# Editing a minibinder against FlgB

The target was the flagellar biosynthesis protein FlgB from Gammaproteobacteria.

Target sequence: MKYPNAQILIFAKQPIPGEVKTRLIPAIGVTSATDLHCAMTRRVAAMLSAAALAPFRFAVSGDVNDPLFAERDGSLPPTTQIGEDLGERMLNAATRAFEAKQKPSEATVEYVVIVGADCPSLAPNHVQETLESLASGIEVVFVPADDGGYVLVGMSRVFAAMFQDIVWGTSEVLQVSLNKLSKMGVSTRCLSPLWDVDTEEDLLKLAWLEQPLEW

Starting binder: SDDPDEGVDYESMSKEELEKMADKKARQIVQMLEILAKIGGFAKASSKLIETFLKKVARFVYVLKLIAQ

Modelled complex:
Amino acid sequence: MKYPNAQILIFAKQPIPGEVKTRLIPAIGVTSATDLHCAMTRRVAAMLSAAALAPFRFAVSGDVNDPLFAERDGSLPPTTQIGEDLGERMLNAATRAFEAKQKPSEATVEYVVIVGADCPSLAPNHVQETLESLASGIEVVFVPADDGGYVLVGMSRVFAAMFQDIVWGTSEVLQVSLNKLSKMGVSTRCLSPLWDVDTEEDLLKLAWLEQPLEW
Amino acid sequence: SDDPDEGVDYESMSKEELEKMADKKARQIVQMLEILAKIGGFAKASSKLIETFLKKVARFVYVLKLIAQ
Repeated sequence: MKYPNAQILIFAKQPIPGEVKTRLIPAIGVTSATDLHCAMTRRVAAMLSAAALAPFRFAVSGDVNDPLFAERDGSLPPTTQIGEDLGERMLNAATRAFEAKQKPSEATVEYVVIVGADCPSLAPNHVQETLESLASGIEVVFVPADDGGYVLVGMSRVFAAMFQDIVWGTSEVLQVSLNKLSKMGVSTRCLSPLWDVDTEEDLLKLAWLEQPLEW
Repeated sequence: SDDPDEGVDYESMSKEELEKMADKKARQIVQMLEILAKIGGFAKASSKLIETFLKKVARFVYVLKLIAQ
């Protein structure tokens, strides 16, 4: 394992039919929307497990005991997201990850990387480049999403301001976070953008995957 | 734009590169058709989704024309 001193958090919802990918339900129905959510979540977890770059875990909205979050090679036990909005949930999860004591023979967590569950093109090279940037002294790393948010944020410590007073789900998300970090003198890096799947217009992007997604 | 095909200079590619590009676009078109079937076909797809599909087909045809030269 190349970065035993890092921890990767997959932010994922429990796959309750009617409660995931709801913007896709009109186009593909509730069953297909749920299946797509599961397929993308599994793709991200399988990539992290096979890459073996760092320990990872699910940060779950819903029941952590759902079969989707079952143990995998390199996984830590899933945790529940805590907070009223996405920013508060990410802040709490990152803070807990930096403060978590692993077994006495394990490294202290020096880097935390949060990834979404709906970016099926996320690959080992994106995670590796994030960790290399953090190890080189960049304090916060983003992989932008094409909608103005991000699909990945890596950090060497918690900067609460980048998660606070953000209007989540808007095209301003990444820019507001970057502006706050810049005002604090925090070093940042943005990697090449990826895409996530949220609306009908995103569905044909699944054809861009090198490995087709079955759902 | 997140379109990986945007701005590609097909005319500078070798015949071997064009043939590989054509095969890739054909596979992507098949996958897009499978997704469109899950939506309920062209009649149910949004106009923006149809435009995305037709753009891919147009680029595929253009690549085939360059190969045939």

All structures and binding changes were computed by a structure prediction model, not measured.

## P4L + L36A

P4L + L36A ranked about level with the starting design, which remained the baseline. In the binder's N-terminal loop, leucine kept proline's contact with target W208 and also reached W195 and K205. However, binder D2 lost its salt bridge to K205, and A36 gave up a marginal contact with target L204. Gains and losses may have cancelled.

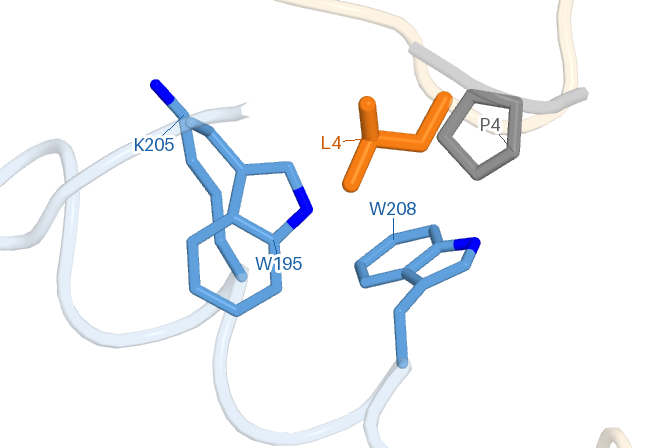
P4L, with the old side chain gray, the new one orange, and target W195, K205 and W208 blue. Each close-up shows one of several predicted models, with close polar atoms joined by dashes; the text follows the consensus of the predictions, so the two can differ.

## M32I + L36A

With M32I + L36A, the modelled interaction got much weaker. M32 in binder helix 1 had rested against target L204 and A207, but the shorter, branched isoleucine reached only A207. Binder Q28 also lost A207. Since L36A had appeared in the previous variant without a net cost, M32I was the likelier cause, though it was not isolated.

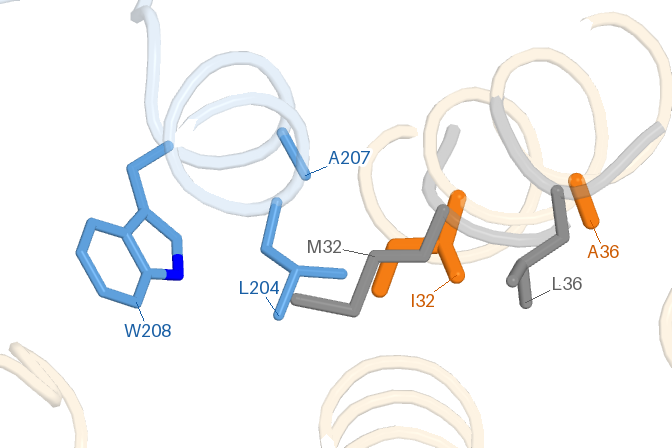
M32I and L36A with target L204, A207 and W208.

## P4L + Q28S

P4L + Q28S scored far below the baseline. Serine replaced glutamine's packing against target A207 with a hydrogen bond to its backbone. Binder L4 touched only target W208 this time, and binder D2 again lost its salt bridge. The hydrogen bond may have been poor compensation for a longer side chain.

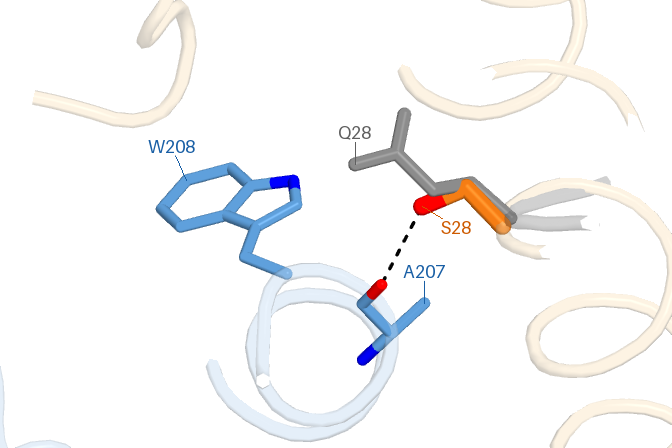
Q28S beside target A207 and W208.

## I50V

I50V left predicted affinity essentially unchanged and was not kept. Neither side chain at this position in binder helix 2 made lasting contact with the target, which probably explains why losing a methyl group mattered so little.

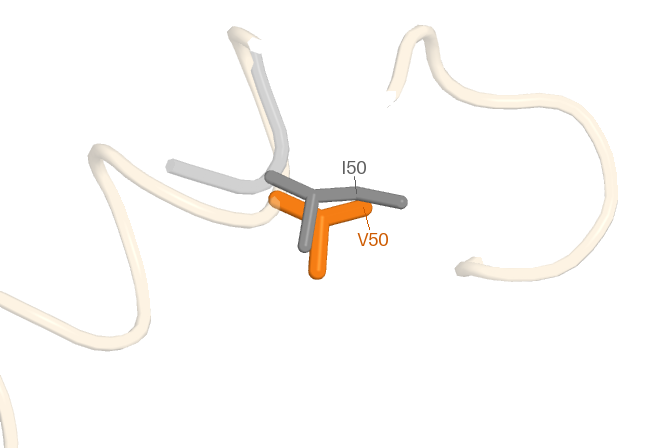
I50V, with no target residue near enough to draw.

## D2N + Q31V

D2N + Q31V ranked better and became the baseline. Binder D2 had bridged to target K205 but sat near the likewise negative D146. Neutral asparagine instead met target P193 and hydrogen-bonded to the L194 backbone. Binder V31 retained target A207 and P212, while binder I35 gained L206. Relief of charge repulsion plausibly helped, although either edit could have contributed.

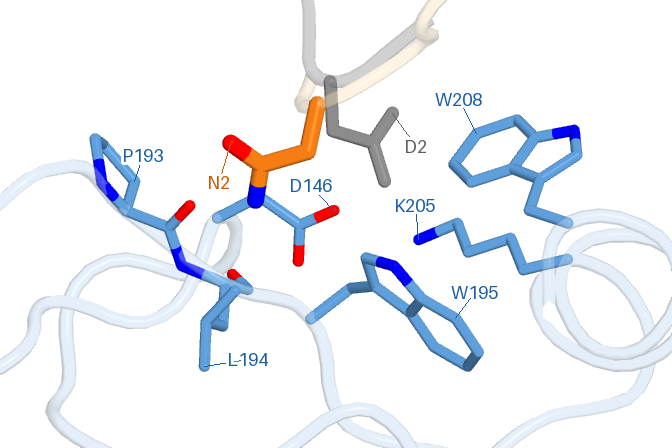
D2N among target D146, P193, L194, W195, K205 and W208.

## V31F + L49G

Predicted affinity was much lower for V31F + L49G. Binder L49 had lain across target E200, E201 and L204, whereas glycine only grazed L204. Phenylalanine reached target L206, but binder I35 lost it. Glycine may have both left a gap and loosened helix 2, though its effect was not separated from phenylalanine's.

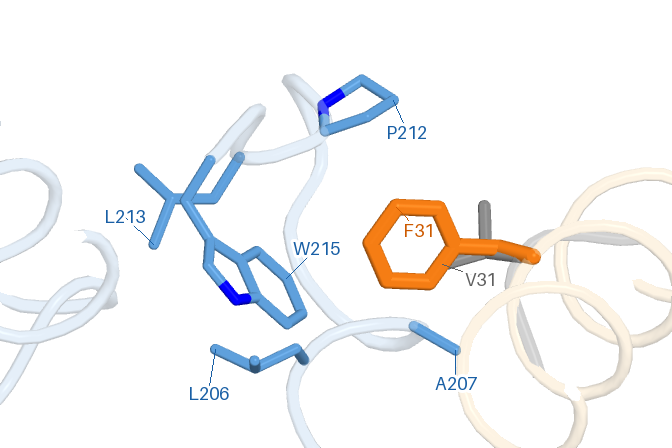
V31F with target L206, A207, P212, L213 and W215.

## K38N + F53L

K38N + F53L ranked far worse. Binder K38 had leaned on target W215 and hydrogen-bonded to its backbone, and the shorter asparagine did neither. Binder position 53 only brushed target L204 before and after, so losing lysine's reach seemed the likelier explanation.

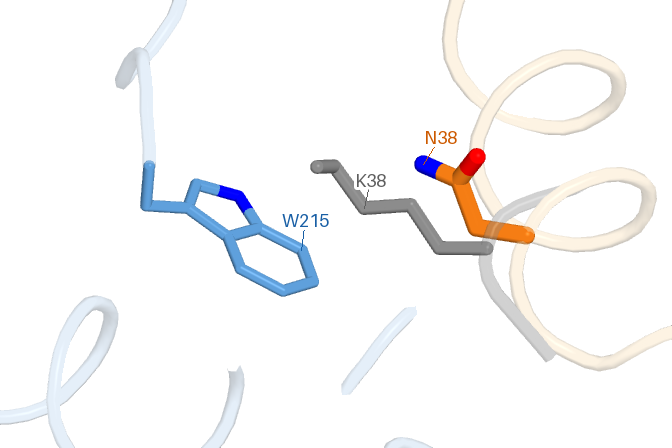
K38N near target W215.

## N2V

N2V made the modelled interaction stronger and was carried forward. Valine gave up the hydrogen bond to target L194 but nestled against D146, P193, L194 and W195. This single edit suggested that a compact nonpolar side chain suited these target loops better than a polar amide.

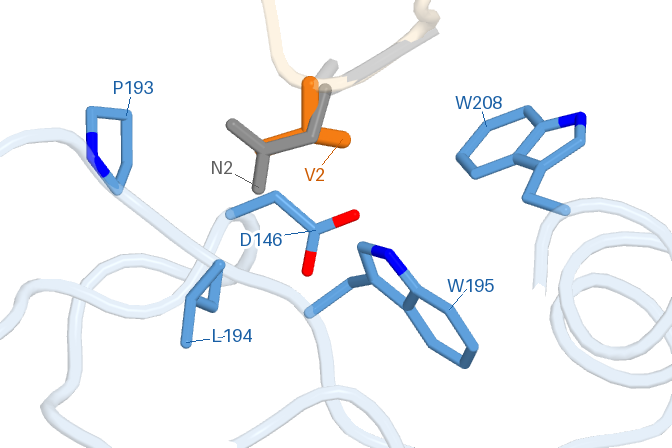
N2V among target D146, P193, L194, W195 and W208.

## V2E + V31R

V2E + V31R scored far below the new baseline. Glutamate lost target P193 and L194 and returned a negative charge to the neighbourhood of D146, probably an unfavorable exchange. Arginine added a hydrogen bond to the target L213 backbone, but binder Q28 lost its contact with A207.

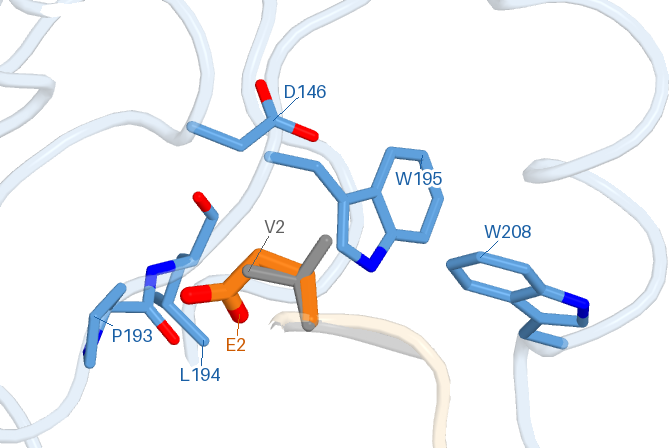
V2E with target D146, P193, L194, W195 and W208.

## D3V + K24S

The modelled interaction weakened sharply with D3V + K24S. Binder D3 had touched target W208, and binder K24 had formed a salt bridge with target E210. Neither replacement held a contact, and binder V2 lost D146. Either edit could have accounted for the drop.

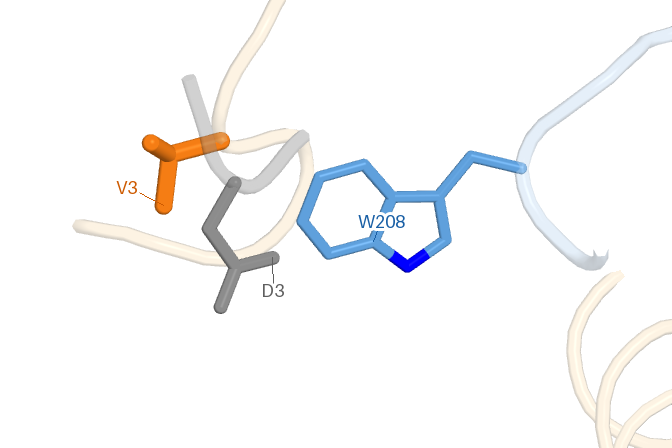
D3V near target W208.

## Q28E

Q28E scored about the same as the baseline and was set aside. Glutamate, similar in shape to glutamine, kept the contact with target A207. The salt bridge from binder K24 to target E210 disappeared, suggesting that this bridge was dispensable.

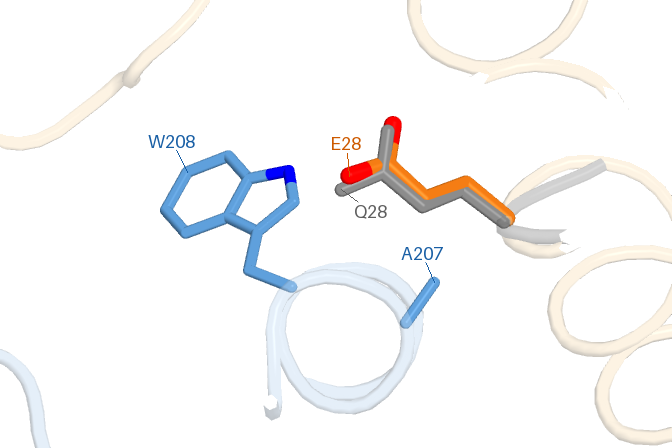
Q28E beside target A207 and W208.

## V31I + I39A

V31I + I39A lowered predicted affinity. Binder I31 reached target P212 as well as A207, the contact valine held in this baseline. Trimming binder I39 removed its contact with target L203, leaving only glancing approaches to A27 and I28. Uncovering that leucine may have outweighed the gain.

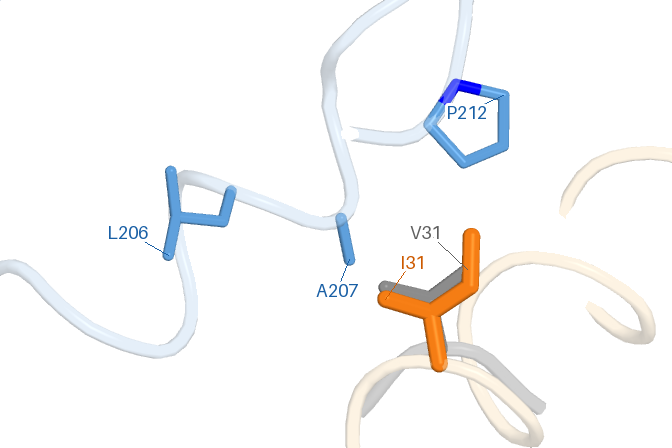
V31I with target L206, A207 and P212.

## V2Y + L49R

V2Y + L49R ranked much worse. Tyrosine made a backbone hydrogen bond to target D146 and reached W208, but left P193 and L194. Arginine formed a salt bridge with target E200 while losing E201. Binder I35 and I39 also lost target L206 and L203, respectively, so the larger residues may have disturbed the hydrophobic fit.

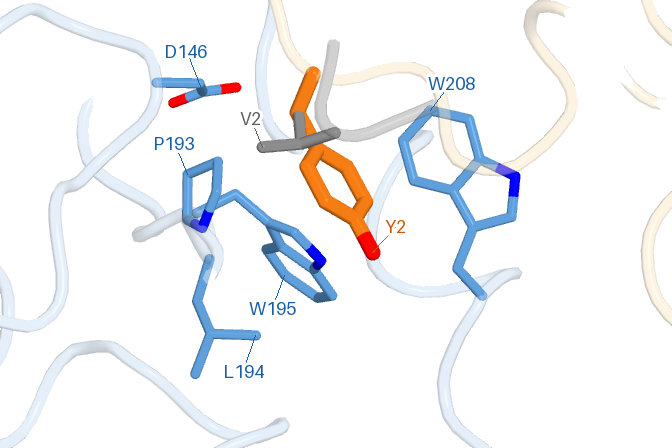
V2Y among target D146, P193, L194, W195 and W208.

## I35M

On its own, I35M scored below the baseline. Binder I35 had fitted against target L203, L204 and L206. Methionine kept L204 and reached W215 but lost the other leucines. Branched isoleucine apparently filled this hydrophobic patch better than a flexible, linear chain.

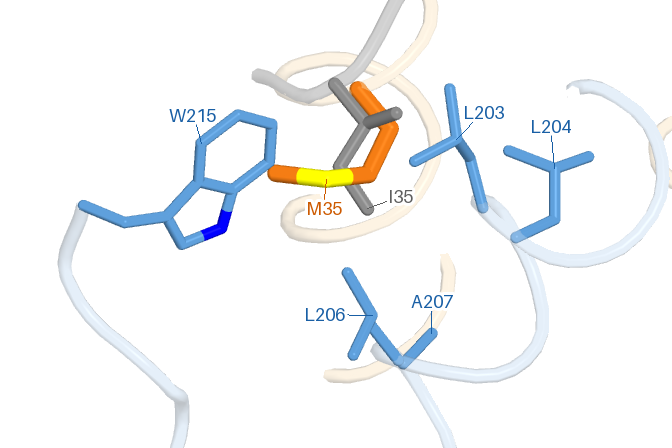
I35M with target L203, L204, L206, A207 and W215.

## V2D + V61E

Predicted affinity was lower with V2D + V61E. Aspartate restored the salt bridge to target K205, but again sat near D146 and abandoned P193, L194 and W195. This fitted a preference for a compact, uncharged residue. Binder position 61 had no stable target contact in either form, so contacts could not reveal its share.

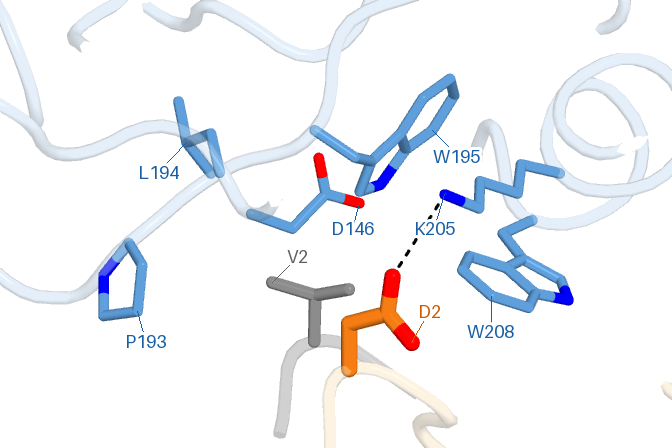
V2D among target D146, P193, L194, W195, K205 and W208.

## P4W + Q28M

P4W + Q28M gave a much weaker modelled interaction. Both positions kept their contacts, with tryptophan adding target W195 and methionine adding W208. Binder V2, however, lost target P193, L194 and W195. The bulky indole may have displaced valine from its site.

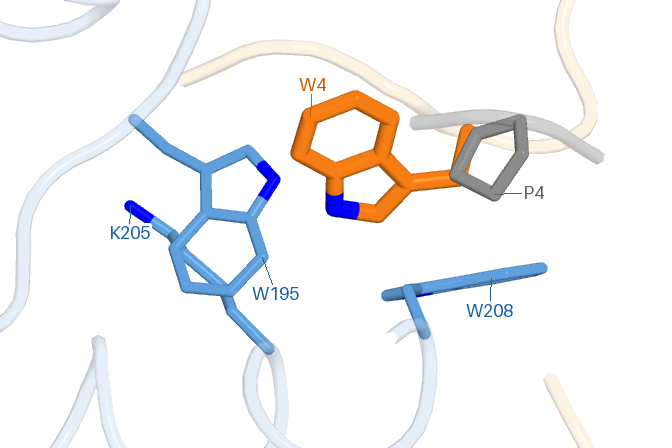
P4W beside target W195, K205 and W208.

## Final design: D2V + Q31V

The best design came from D2N + Q31V followed by N2V. It ranked far better than the start, and its interface was confidently predicted.

Final binder: SVDPDEGVDYESMSKEELEKMADKKARQIVVMLEILAKIGGFAKASSKLIETFLKKVARFVYVLKLIAQ

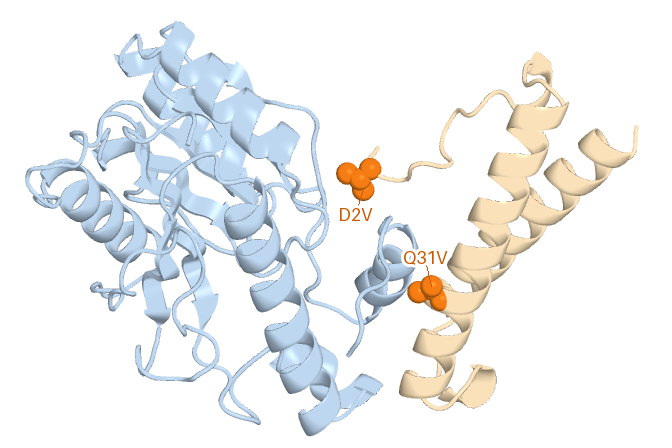
The final complex, with the target pale blue, the binder pale orange, and D2V and Q31V as orange spheres.

## What this target wants

The predictions favored hydrophobic coverage of the target helix carrying L203, L204, L206 and A207. Binder V31, M32, I35, I39 and L49 supplied it, flanked by Q28 and T52. The cleanest evidence was for branched isoleucine at binder position 35 and compact, nonpolar valine at position 2, facing target D146 and P193 to W195.

Around this core, the favored design kept the long binder K38 against target W215, binder D3 and P4 against W208, the binder S46 backbone bonded to E200, and binder K48 paired with E201.

The predictions argued against acidic residues at binder position 2, bulky aromatics at 2 or 4, and shorter side chains at 32, 38, 39 or 49, though these lessons rested on paired edits. New salt bridges and hydrogen bonds generally did not rescue variants that lost existing packing.